# Designing a nanobody against a PadR family transcriptional regulator

The target is a PadR family transcriptional regulator from Halobacteriales, possibly a single domain of it.

Target sequence: MSDPQQVTEETPQPGTEDTLQSLVSEMNGVGSTDDAEPAAQTETIVAETARALFDESTLVVDDGMIKESLPELVTTLVELRESETHGMGVMEDLERFFGADLSPGTVYPVLHDLKDDDVLSVHELVQTKEYSVEDADAACERIEEAMAQHLAFGLLFRRALEELEDLGEDPIVEF

Starting nanobody, numbered sequentially along the chain: EVQLVESGGGLVQAGGSLRLSCVASGITISNLPLAWYRQPPGNERDWVATIYGEKTRYADSVKGRFTVSRDNAKNTLYLQMNSLEPEDTATYYCWDLDNEIWGQGTLVTVSS

Co-folded model of the target and the binder:
């Protein structure tokens, strides 16, 4: 993982990047679970992220933000699921964990593009297609780029807020 | 040859009900993710409803009025449309999301 603070490792930032780095490390270390729930891993990671970043129990992200990194988010959701890694499972996760209101016509083409790009592979079951990460290096590169861009904007906005707070705390009024 | 054929469209008065059918051939629909879409005159196709297993999802504009279901013995997907409004006027299509197969559509006209 590289970036913003560069990047991935970097700078300890209150309530944001240090926490996110910790959660990313936990995600990378999470293995199979005994839980029968297909998205138990995902639920844990999302709840920890929501609590750490927003002191909340849920994570709500605007659909526009989700769409900007939908291929990377879909790849992540496919990797984290223990079972039922089909398109409808991914759609359930998007809705359940991020509050997404996306149609199948938005999500399924992304799955098909990722398969055509060999990032995901498809395993056909009786009447259902399930997906898994085929090229882990490509998946990681895509996810890292998306993460770096979002973190860069986050760091820029945090800096802007610090500058605005300094202005708002200045008691000096001309004349 | 895999085909989806919609039927049951027609002219109906506002407030009325209509049931659409989508008969599949060449595939068995029992575990497929299937959807209904509609195309209002002069507009793009809009998602209406999805069914997979026993789970269903609906667009906000039809929630509470439309019900998607299937009959595996008849290899048929249904859309029950109640409390129809003129804005529901469209050509309705069924879609096999995994295999990207569309039906040819059935026209529903809701008159005021």
């Amino acid at each position: 993982m590289s970036d913003p603070q560069q990047v991935t490792e970097e700078t300890p930032q209150p309530g944001t990047e240090d926490t996110l780095q910790s959660l990313v490390s936990e995600m990378n270390g999470v293995g199979s679970t005994d839980d029968a729930e297909p998205a138990a891993q995902t639920e844990t990671i999302v709840a920890e992220t929501a609590r750490a970043l927003f002191d909340e129990s849920t994570l709500v992200v605007d659909d526009g933000m989700i769409k900007e990194s939908l291929p990377e988010l879909v790849t992540t959701l496919v990797e984290l699921r223990e079972s039922e890694t089909h398109g409808m499972g991914v759609m359930e996760d998007l809705e359940r964990f991020f509050g997404a209101d996306l149609s199948p016509g938005t999500v399924y083409p992304v799955l098909h593009d990722l398969k055509d790009d060999d990032v995901l592979s498809v395993h056909e079951l009786v009447q259902t297609k399930e997906y898994s990460v085929e090229d882990a290096d490509a998946a990681c590169e895509r996810i890292e780029e998306a993460m770096a861009q979002h973190l860069a904007f986050g760091l820029l906005f945090r800096r802007a807020l610090e500058e605005l707070e300094d202005l708002g705390e200045d008691p000096i009024v001309e004349f | 040859e895999v085909q989806l054929v919609e039927s049951g469209g027609g002219l109906v008065q506002a407030g009325g009900s209509l049931r659409l059918s989508c008969v599949a051939s060449g595939i068995t629909i029992s575990n497929l993710p299937l959807a209904w879409y509609r195309q209002p005159p002069g507009n793009e196709r809009d998602w209406v409803a999805t069914i997979y297993g026993e789970k269903t999802r609906y667009a906000d504009s039809v929630k509470g009025r439309f019900t998607v279901s299937r009959d595996n013995a008849k290899n048929t997907l249904y859309l029950q449309m109640n409390s129809l409004e003129p804005e529901d006027t469209a050509t309705y299509y069924c879609w096999d999301l995994d295999n990207e197969i569309w039906g040819q559509g059935t026209l529903v006209t809701v008159s005021s």

All structures and binding effects here are computed, not measured.

## 1. I29→P and L97→M

If we make I29→P in CDR1 and L97→M in CDR3, do we lose predicted affinity?

Result: No, we gain it, and this variant becomes the reference. I29 has no stable contact, whereas proline rests against the target's Q127. M97 keeps leucine's packing on the target's P104 and Y108 and adds a backbone hydrogen bond to its H112. A stiffer CDR1 or a more adaptable side chain at 97 could each explain the gain.

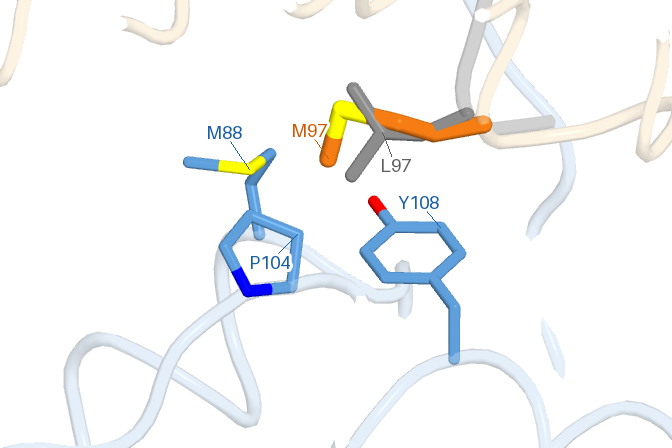
L97→M beside the target's M88, P104 and Y108, with the old side chain gray, the new one orange and target residues blue. These views use one predicted model apiece and draw its polar contacts as dashes; only those that persist from model to model count as bonds in the text.

## 2. E100→N

What's the predicted binding outcome of E100→N in CDR3?

Result: No meaningful shift, so the reference stays. Glutamate both hydrogen-bonds to and packs against the target's H112, while the shorter, neutral asparagine only packs. The charge and hydrogen bond appear dispensable.

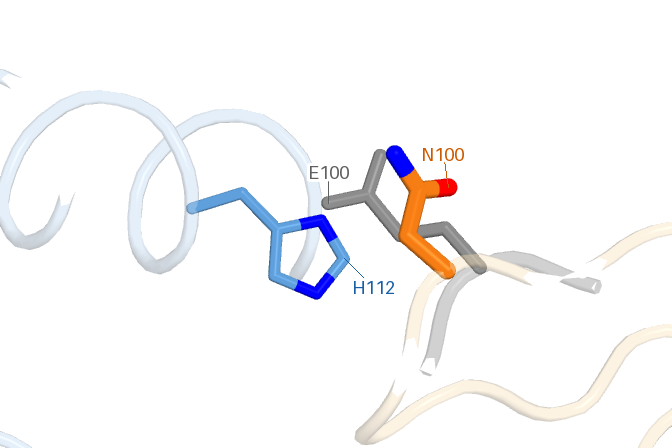
E100→N beside the target's H112.

## 3. N31→P, Y52→F and E100→N

How is the computed favourability of binding affected by N31→P, Y52→F and E100→N?

Result: It goes up, and all three mutations join the reference. In CDR1, P31 keeps the packing on the target's Q127 but loses a backbone hydrogen bond to it. In CDR2, F52 gives up tyrosine's hydrogen bond to the target's H86, yet still lies against H86 and M88 and now reaches T128. Since E100→N is neutral alone, the gain probably involves one or both of the others.

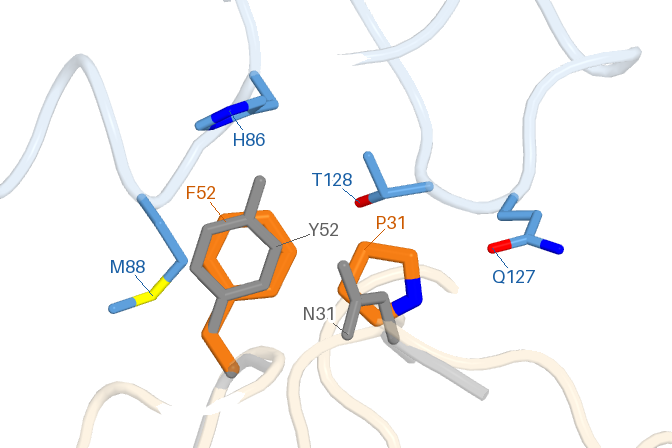
Y52→F and N31→P near the target's H86, M88, Q127 and T128, with the old binder laid onto the new pose.

## 4. P29→I and N100→D

Would you keep the variant with P29→I and N100→D, or drop it?

Result: Either way; predicted binding doesn't shift, and the reference stands. In this background neither residue at 29 touches the target consistently, and D100 meets the target's H112 as asparagine does. Both positions look tolerant here.

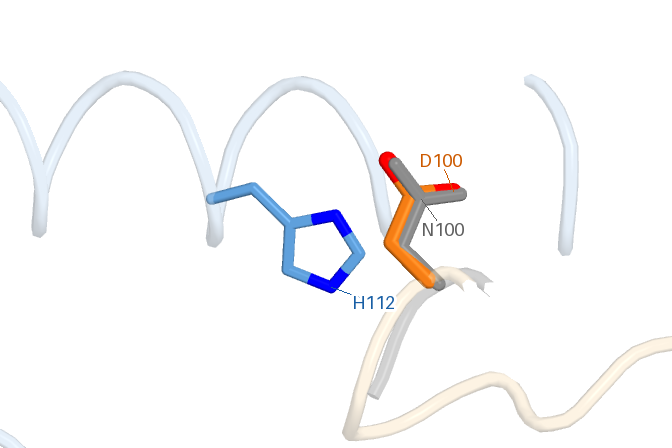
N100→D beside the target's H112.

## 5. T50→V and M97→T

Do T50→V in CDR2 and M97→T in CDR3 sacrifice predicted binding strength?

Result: Yes, strength is sacrificed, and neither is kept. V50 adds the target's P104 to threonine's contact with M88. T97 retains the target's Y108 and H112 but no longer reaches P104, and the binder's W95 comes off Y108. Threonine may be too short and polar for this hydrophobic patch, though valine could share the blame.

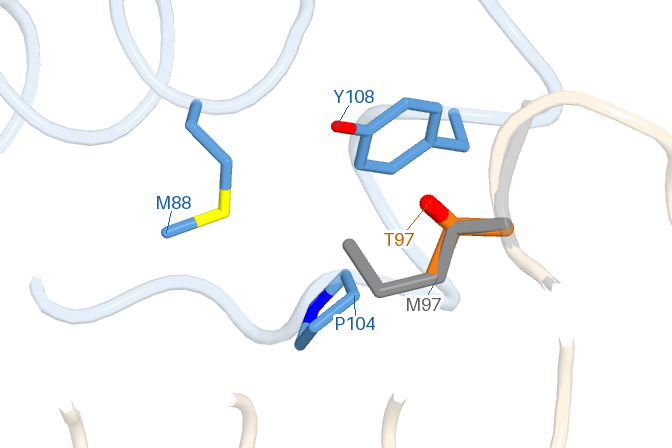
M97→T near the target's M88, P104 and Y108.

## 6. F52→A

Rate F52→A: is it predicted to help, hurt or be neutral?

Result: It hurts, so F52 stays. The ring spans the target's H86, M88 and T128, whereas alanine's methyl group reaches only M88. The binder's D98 also loses a backbone hydrogen bond to the target's K129. This surface seems to need a broad side chain to cover it.

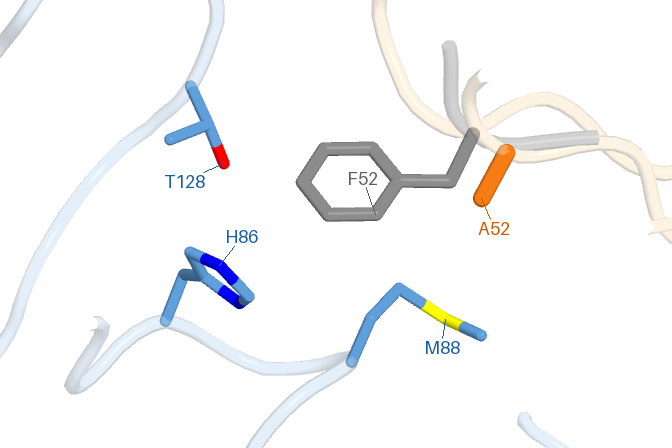
F52→A near the target's H86, M88 and T128.

## 7. P33→L

If we make P33→L in CDR1, do we lose predicted affinity?

Result: Yes, it falls sharply, and the mutation is discarded. P33 sits against the target's M88, but with leucine no reliable complex is predicted. Both residues are nonpolar, so proline's compact size or its hold on the backbone is probably what matters.

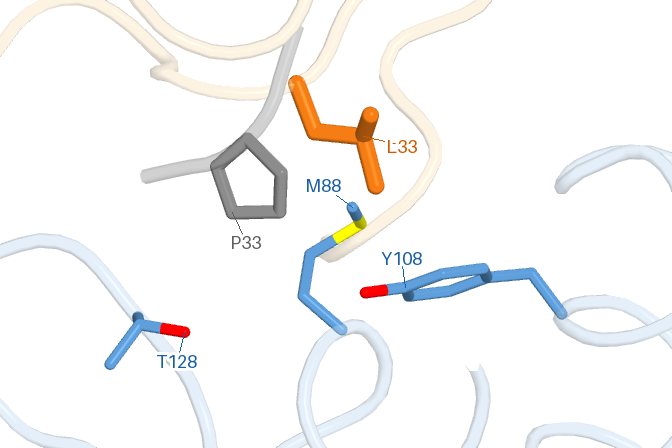
P33→L near the target's M88, Y108 and T128.

## 8. P33→I and N99→R

What's the predicted binding outcome of P33→I with N99→R?

Result: A large reduction; the reference is unchanged. The binder's placement becomes uncertain, leaving no new contacts to read. Isoleucine removes the proline that touches the target's M88, which may be enough, given step 7. In CDR3, arginine also puts a positive charge where N99 hydrogen-bonds to the target's positively charged K129.

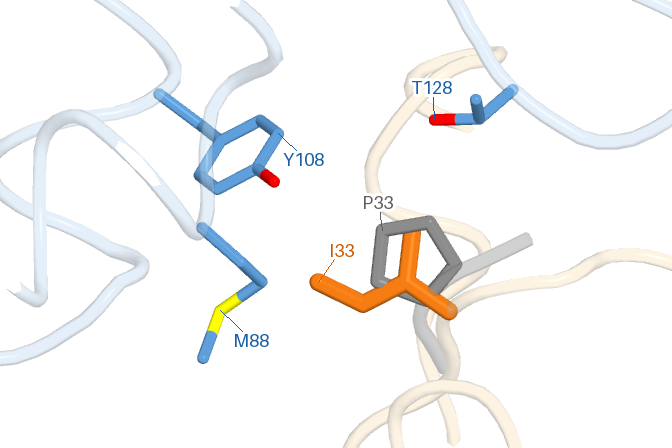
P33→I near the target's M88, Y108 and T128.

## 9. L32→P and F52→L

How is the computed favourability of binding affected by L32→P and F52→L?

Result: It goes down steeply, and both are rejected. In CDR1, L32 packs against the target's T128, while proline only grazes Q127. L52 keeps the target's M88 but loses H86 and T128. The binder's P31 also leaves Q127, and P33 shifts from M88 to T128. A third consecutive proline may distort the loop, although losing the ring at 52 could matter too.

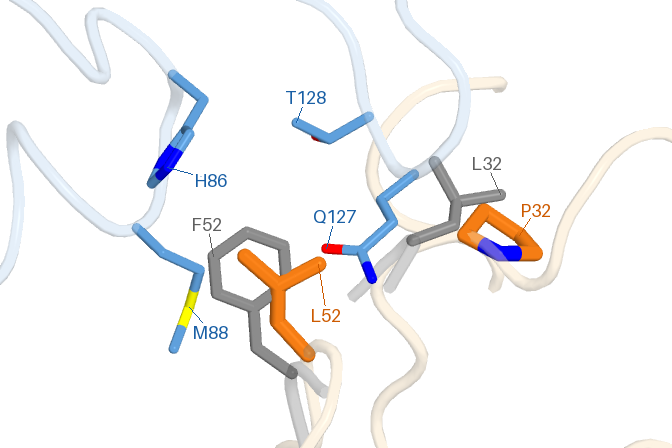
F52→L and L32→P near the target's H86, M88, Q127 and T128.

## 10. L32→D

Would you keep the L32→D variant or drop it?

Result: Keep it; predicted binding improves, making it the reference. In place of leucine's packing on the target's T128, D32 lies against Q127, forms a main-chain-to-main-chain hydrogen bond with it, and bonds through its backbone to T128. The binder's P29 gains the target's V126, while P31 loses Q127 and F52 loses T128. The new bonds use D32's backbone, so the benefit may come from how the loop sits more than from charge.

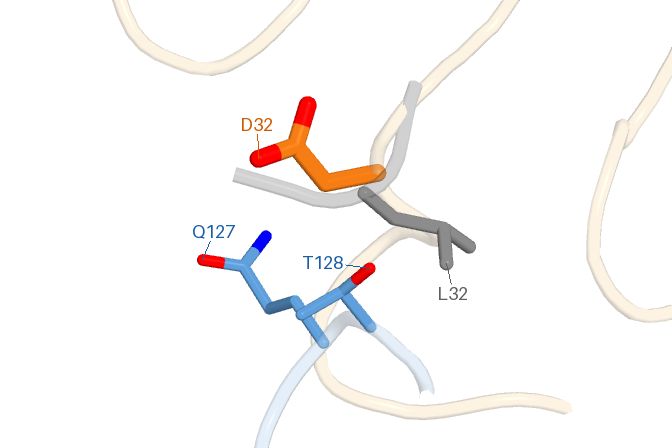
L32→D beside the target's Q127 and T128.

## 11. P29→A and D98→V

Do P29→A and D98→V sacrifice predicted binding strength?

Result: Yes, a great deal, and we keep neither. No dependable binding mode emerges. In the reference, P29 rests on the target's V126 and Q127, while D98 in CDR3 hydrogen-bonds to the target's T128 and the backbone of K129. Valine's side chain cannot make such bonds, so it is a likely cause, though alanine may contribute.

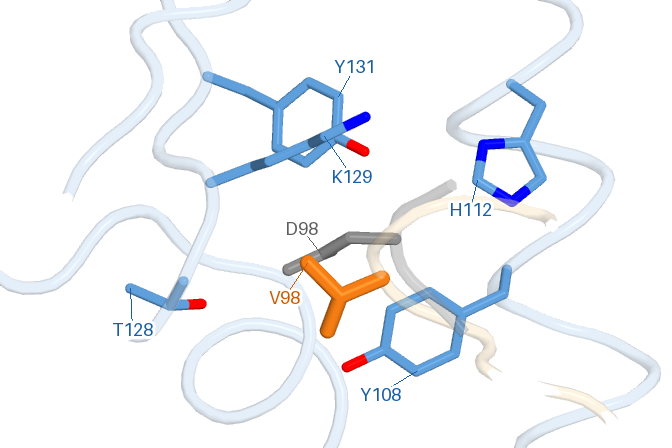
D98→V near the target's Y108, H112, T128, K129 and Y131.

## 12. P33→I, F52→L and N99→Y

Rate P33→I, F52→L and N99→Y together: are they predicted to help, hurt or be neutral?

Result: They hurt badly, and the reference holds. The complex cannot be modelled with confidence. The mutations replace the proline on the target's M88, the ring over its H86 and M88, and the amide bonded to its K129. Losing P33 is again a plausible cause, but the effects cannot be separated.

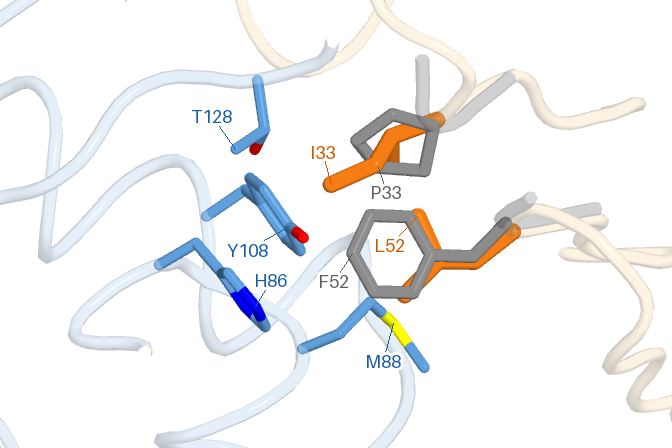
P33→I and F52→L near the target's H86, M88, Y108 and T128.

## 13. D32→P, F52→L and N99→F

If we make D32→P, F52→L and N99→F, do we lose predicted affinity?

Result: Yes, it falls a long way, and none is carried forward. Proline, which has no backbone NH to donate, loses D32's hydrogen bonds and only brushes the target's Q127. The binder's P29 loses its packing too. L52 still touches the target's H86 and M88 and adds T128, while F99 trades a hydrogen bond to the target's K129 for packing. The contacts point toward a disturbed CDR1, without isolating it.

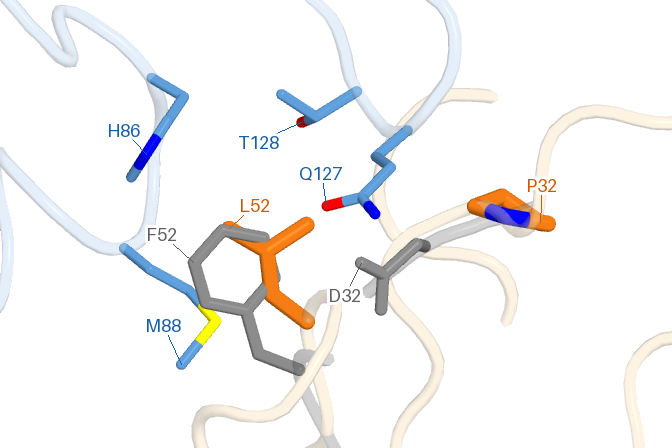
F52→L and D32→P near the target's H86, M88, Q127 and T128.

## 14. D98→Y

What's the predicted binding outcome of D98→Y?

Result: A large reduction, so D98 stays. The variant has no trustworthy pose, and this time a single mutation is responsible. Aspartate's small carboxylate suits the target's T128 and K129 backbone, and a bulky ring probably cannot fit there while reproducing those hydrogen bonds.

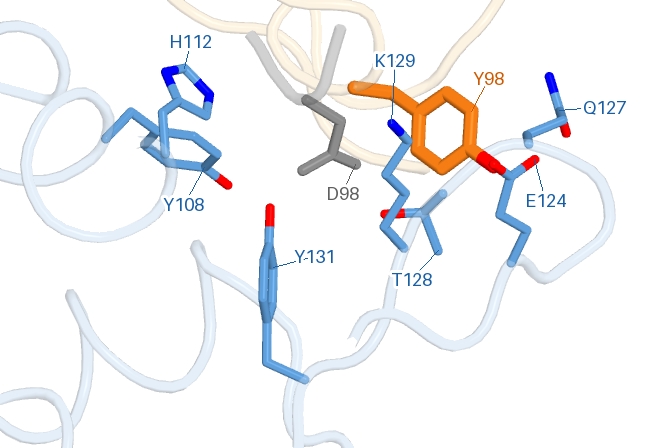
D98→Y laid onto the earlier design's pose, near the target's Y108, H112, E124, Q127, T128, K129 and Y131.

## 15. S30→L and D32→L

How is the computed favourability of binding affected by S30→L and D32→L in CDR1?

Result: It goes up, and this becomes the reference. L30 keeps serine's backbone hydrogen bond to the target's Q127. L32 retains the main-chain bond and packing with Q127 but loses the bond to T128, so aspartate is not required. The binder's T50 gains the target's P104 and D98 packs on T128, while P33 leaves M88. This sequence differs from the step 3 reference only by L30, which suggests that residue helps, although its own contacts don't show why.

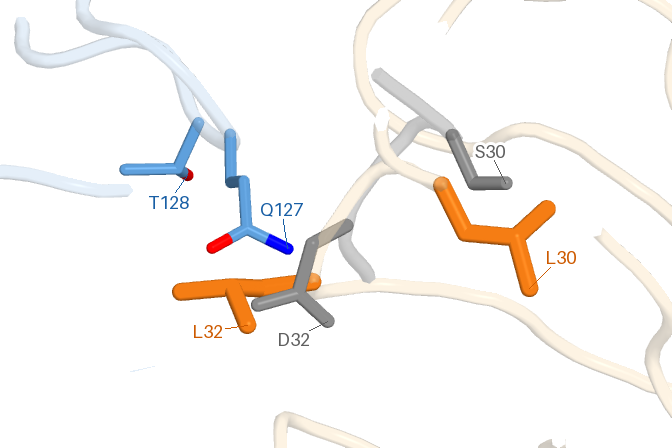
D32→L and S30→L near the target's Q127 and T128.

## 16. T28→D, L30→S and D98→Y

Would you keep the variant with T28→D, L30→S and D98→Y, or drop it?

Result: Drop it; predicted binding suffers severely, and no convincing complex forms. T28 in CDR1 has no lasting contact, and serine at 30 has already supported the backbone bond to the target's Q127. D98→Y, damaging alone in step 14, is the likeliest cause.

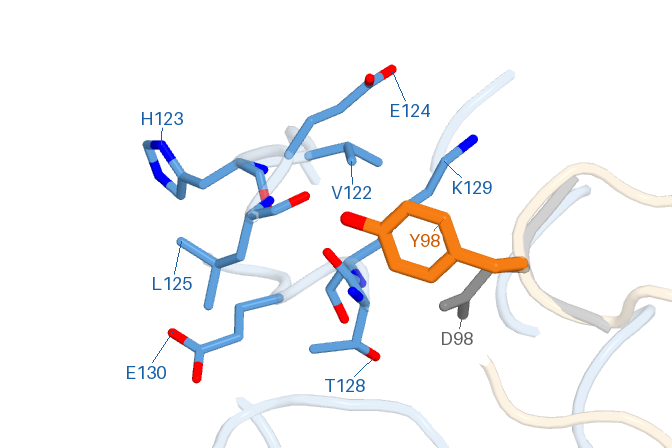
D98→Y laid onto the earlier design's pose, near the target's V122 to L125 and T128 to E130.

## 17. N100→D

Does N100→D sacrifice predicted binding strength?

Result: No, strength is preserved, and the reference keeps N100. The two similarly sized side chains both lie against the target's H112, and the negative charge brings no apparent benefit.

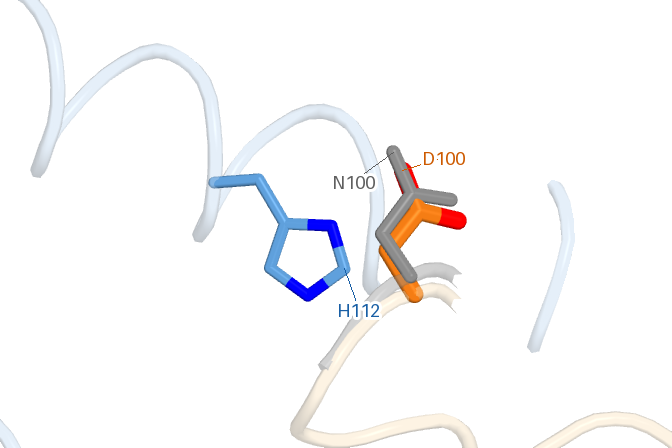
N100→D beside the target's H112.

## 18. F52→Q and D98→M

Rate F52→Q with D98→M: are they predicted to help, hurt or be neutral?

Result: They hurt greatly and are discarded. The prediction finds no credible pose. Glutamine removes the aromatic ring from the target's H86 and M88, and methionine removes the carboxylate from its T128 and K129. Both positions are sensitive on their own, so either could be responsible.

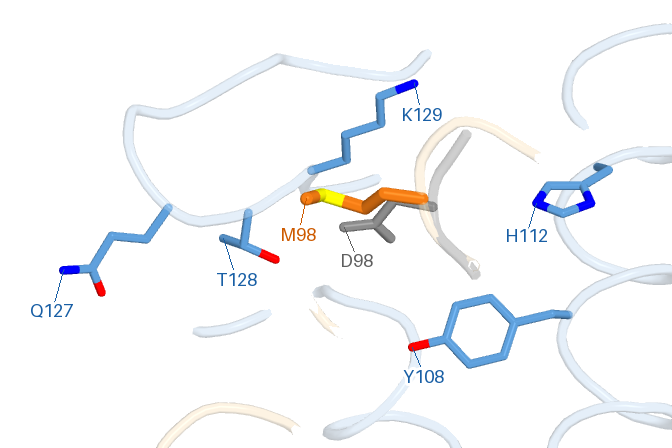
D98→M near the target's Y108, H112, Q127, T128 and K129.

## What this target wants from a binder

The best design comes from step 15 and carries I29→P, S30→L, N31→P, Y52→F, L97→M and E100→N. It is predicted to bind far better than the start, with a confidently modelled interface.

Final sequence: EVQLVESGGGLVQAGGSLRLSCVASGITPLPLPLAWYRQPPGNERDWVATIFGEKTRYADSVKGRFTVSRDNAKNTLYLQMNSLEPEDTATYYCWDMDNNIWGQGTLVTVSS

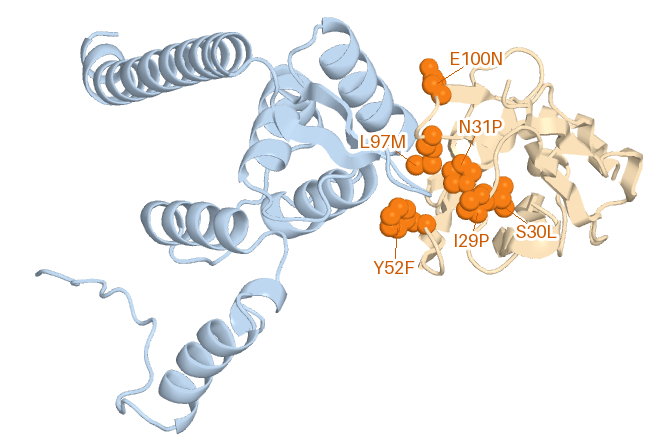
The final complex, with the target pale blue, the binder pale orange and side chains that differ from the start as orange spheres.

Along the target's V126 to K129, the predictions favor hydrogen bonds and a well-seated CDR1. The binder's P29 packs on V126 and Q127, and the backbones of L30 and L32 bond to Q127. D98 holds T128 and K129, with N99 also bonding to K129.

On the target's H86, M88, P104 and Y108, they favor substantial nonpolar side chains: an aromatic ring at binder position 52 over H86 and M88, and methionine at 97 beside W95 over P104 and Y108. The binder's Y37, W47, T50 and R57 complete the interface, meeting the target's G105 backbone, S103 and P104, M88 and P104, and E95, respectively. Position 100 accepts glutamate, asparagine or aspartate against the target's H112.

The predictions argue against replacing the binder's P33 with a larger aliphatic residue, replacing D98 with a bulky or nonpolar one, or trimming F52 to alanine. Proline at 32, leucine or glutamine at 52, threonine at 97 and large residues at 99 also appear only in designs with weaker predicted binding, but always alongside other mutations, so the case against each is less certain.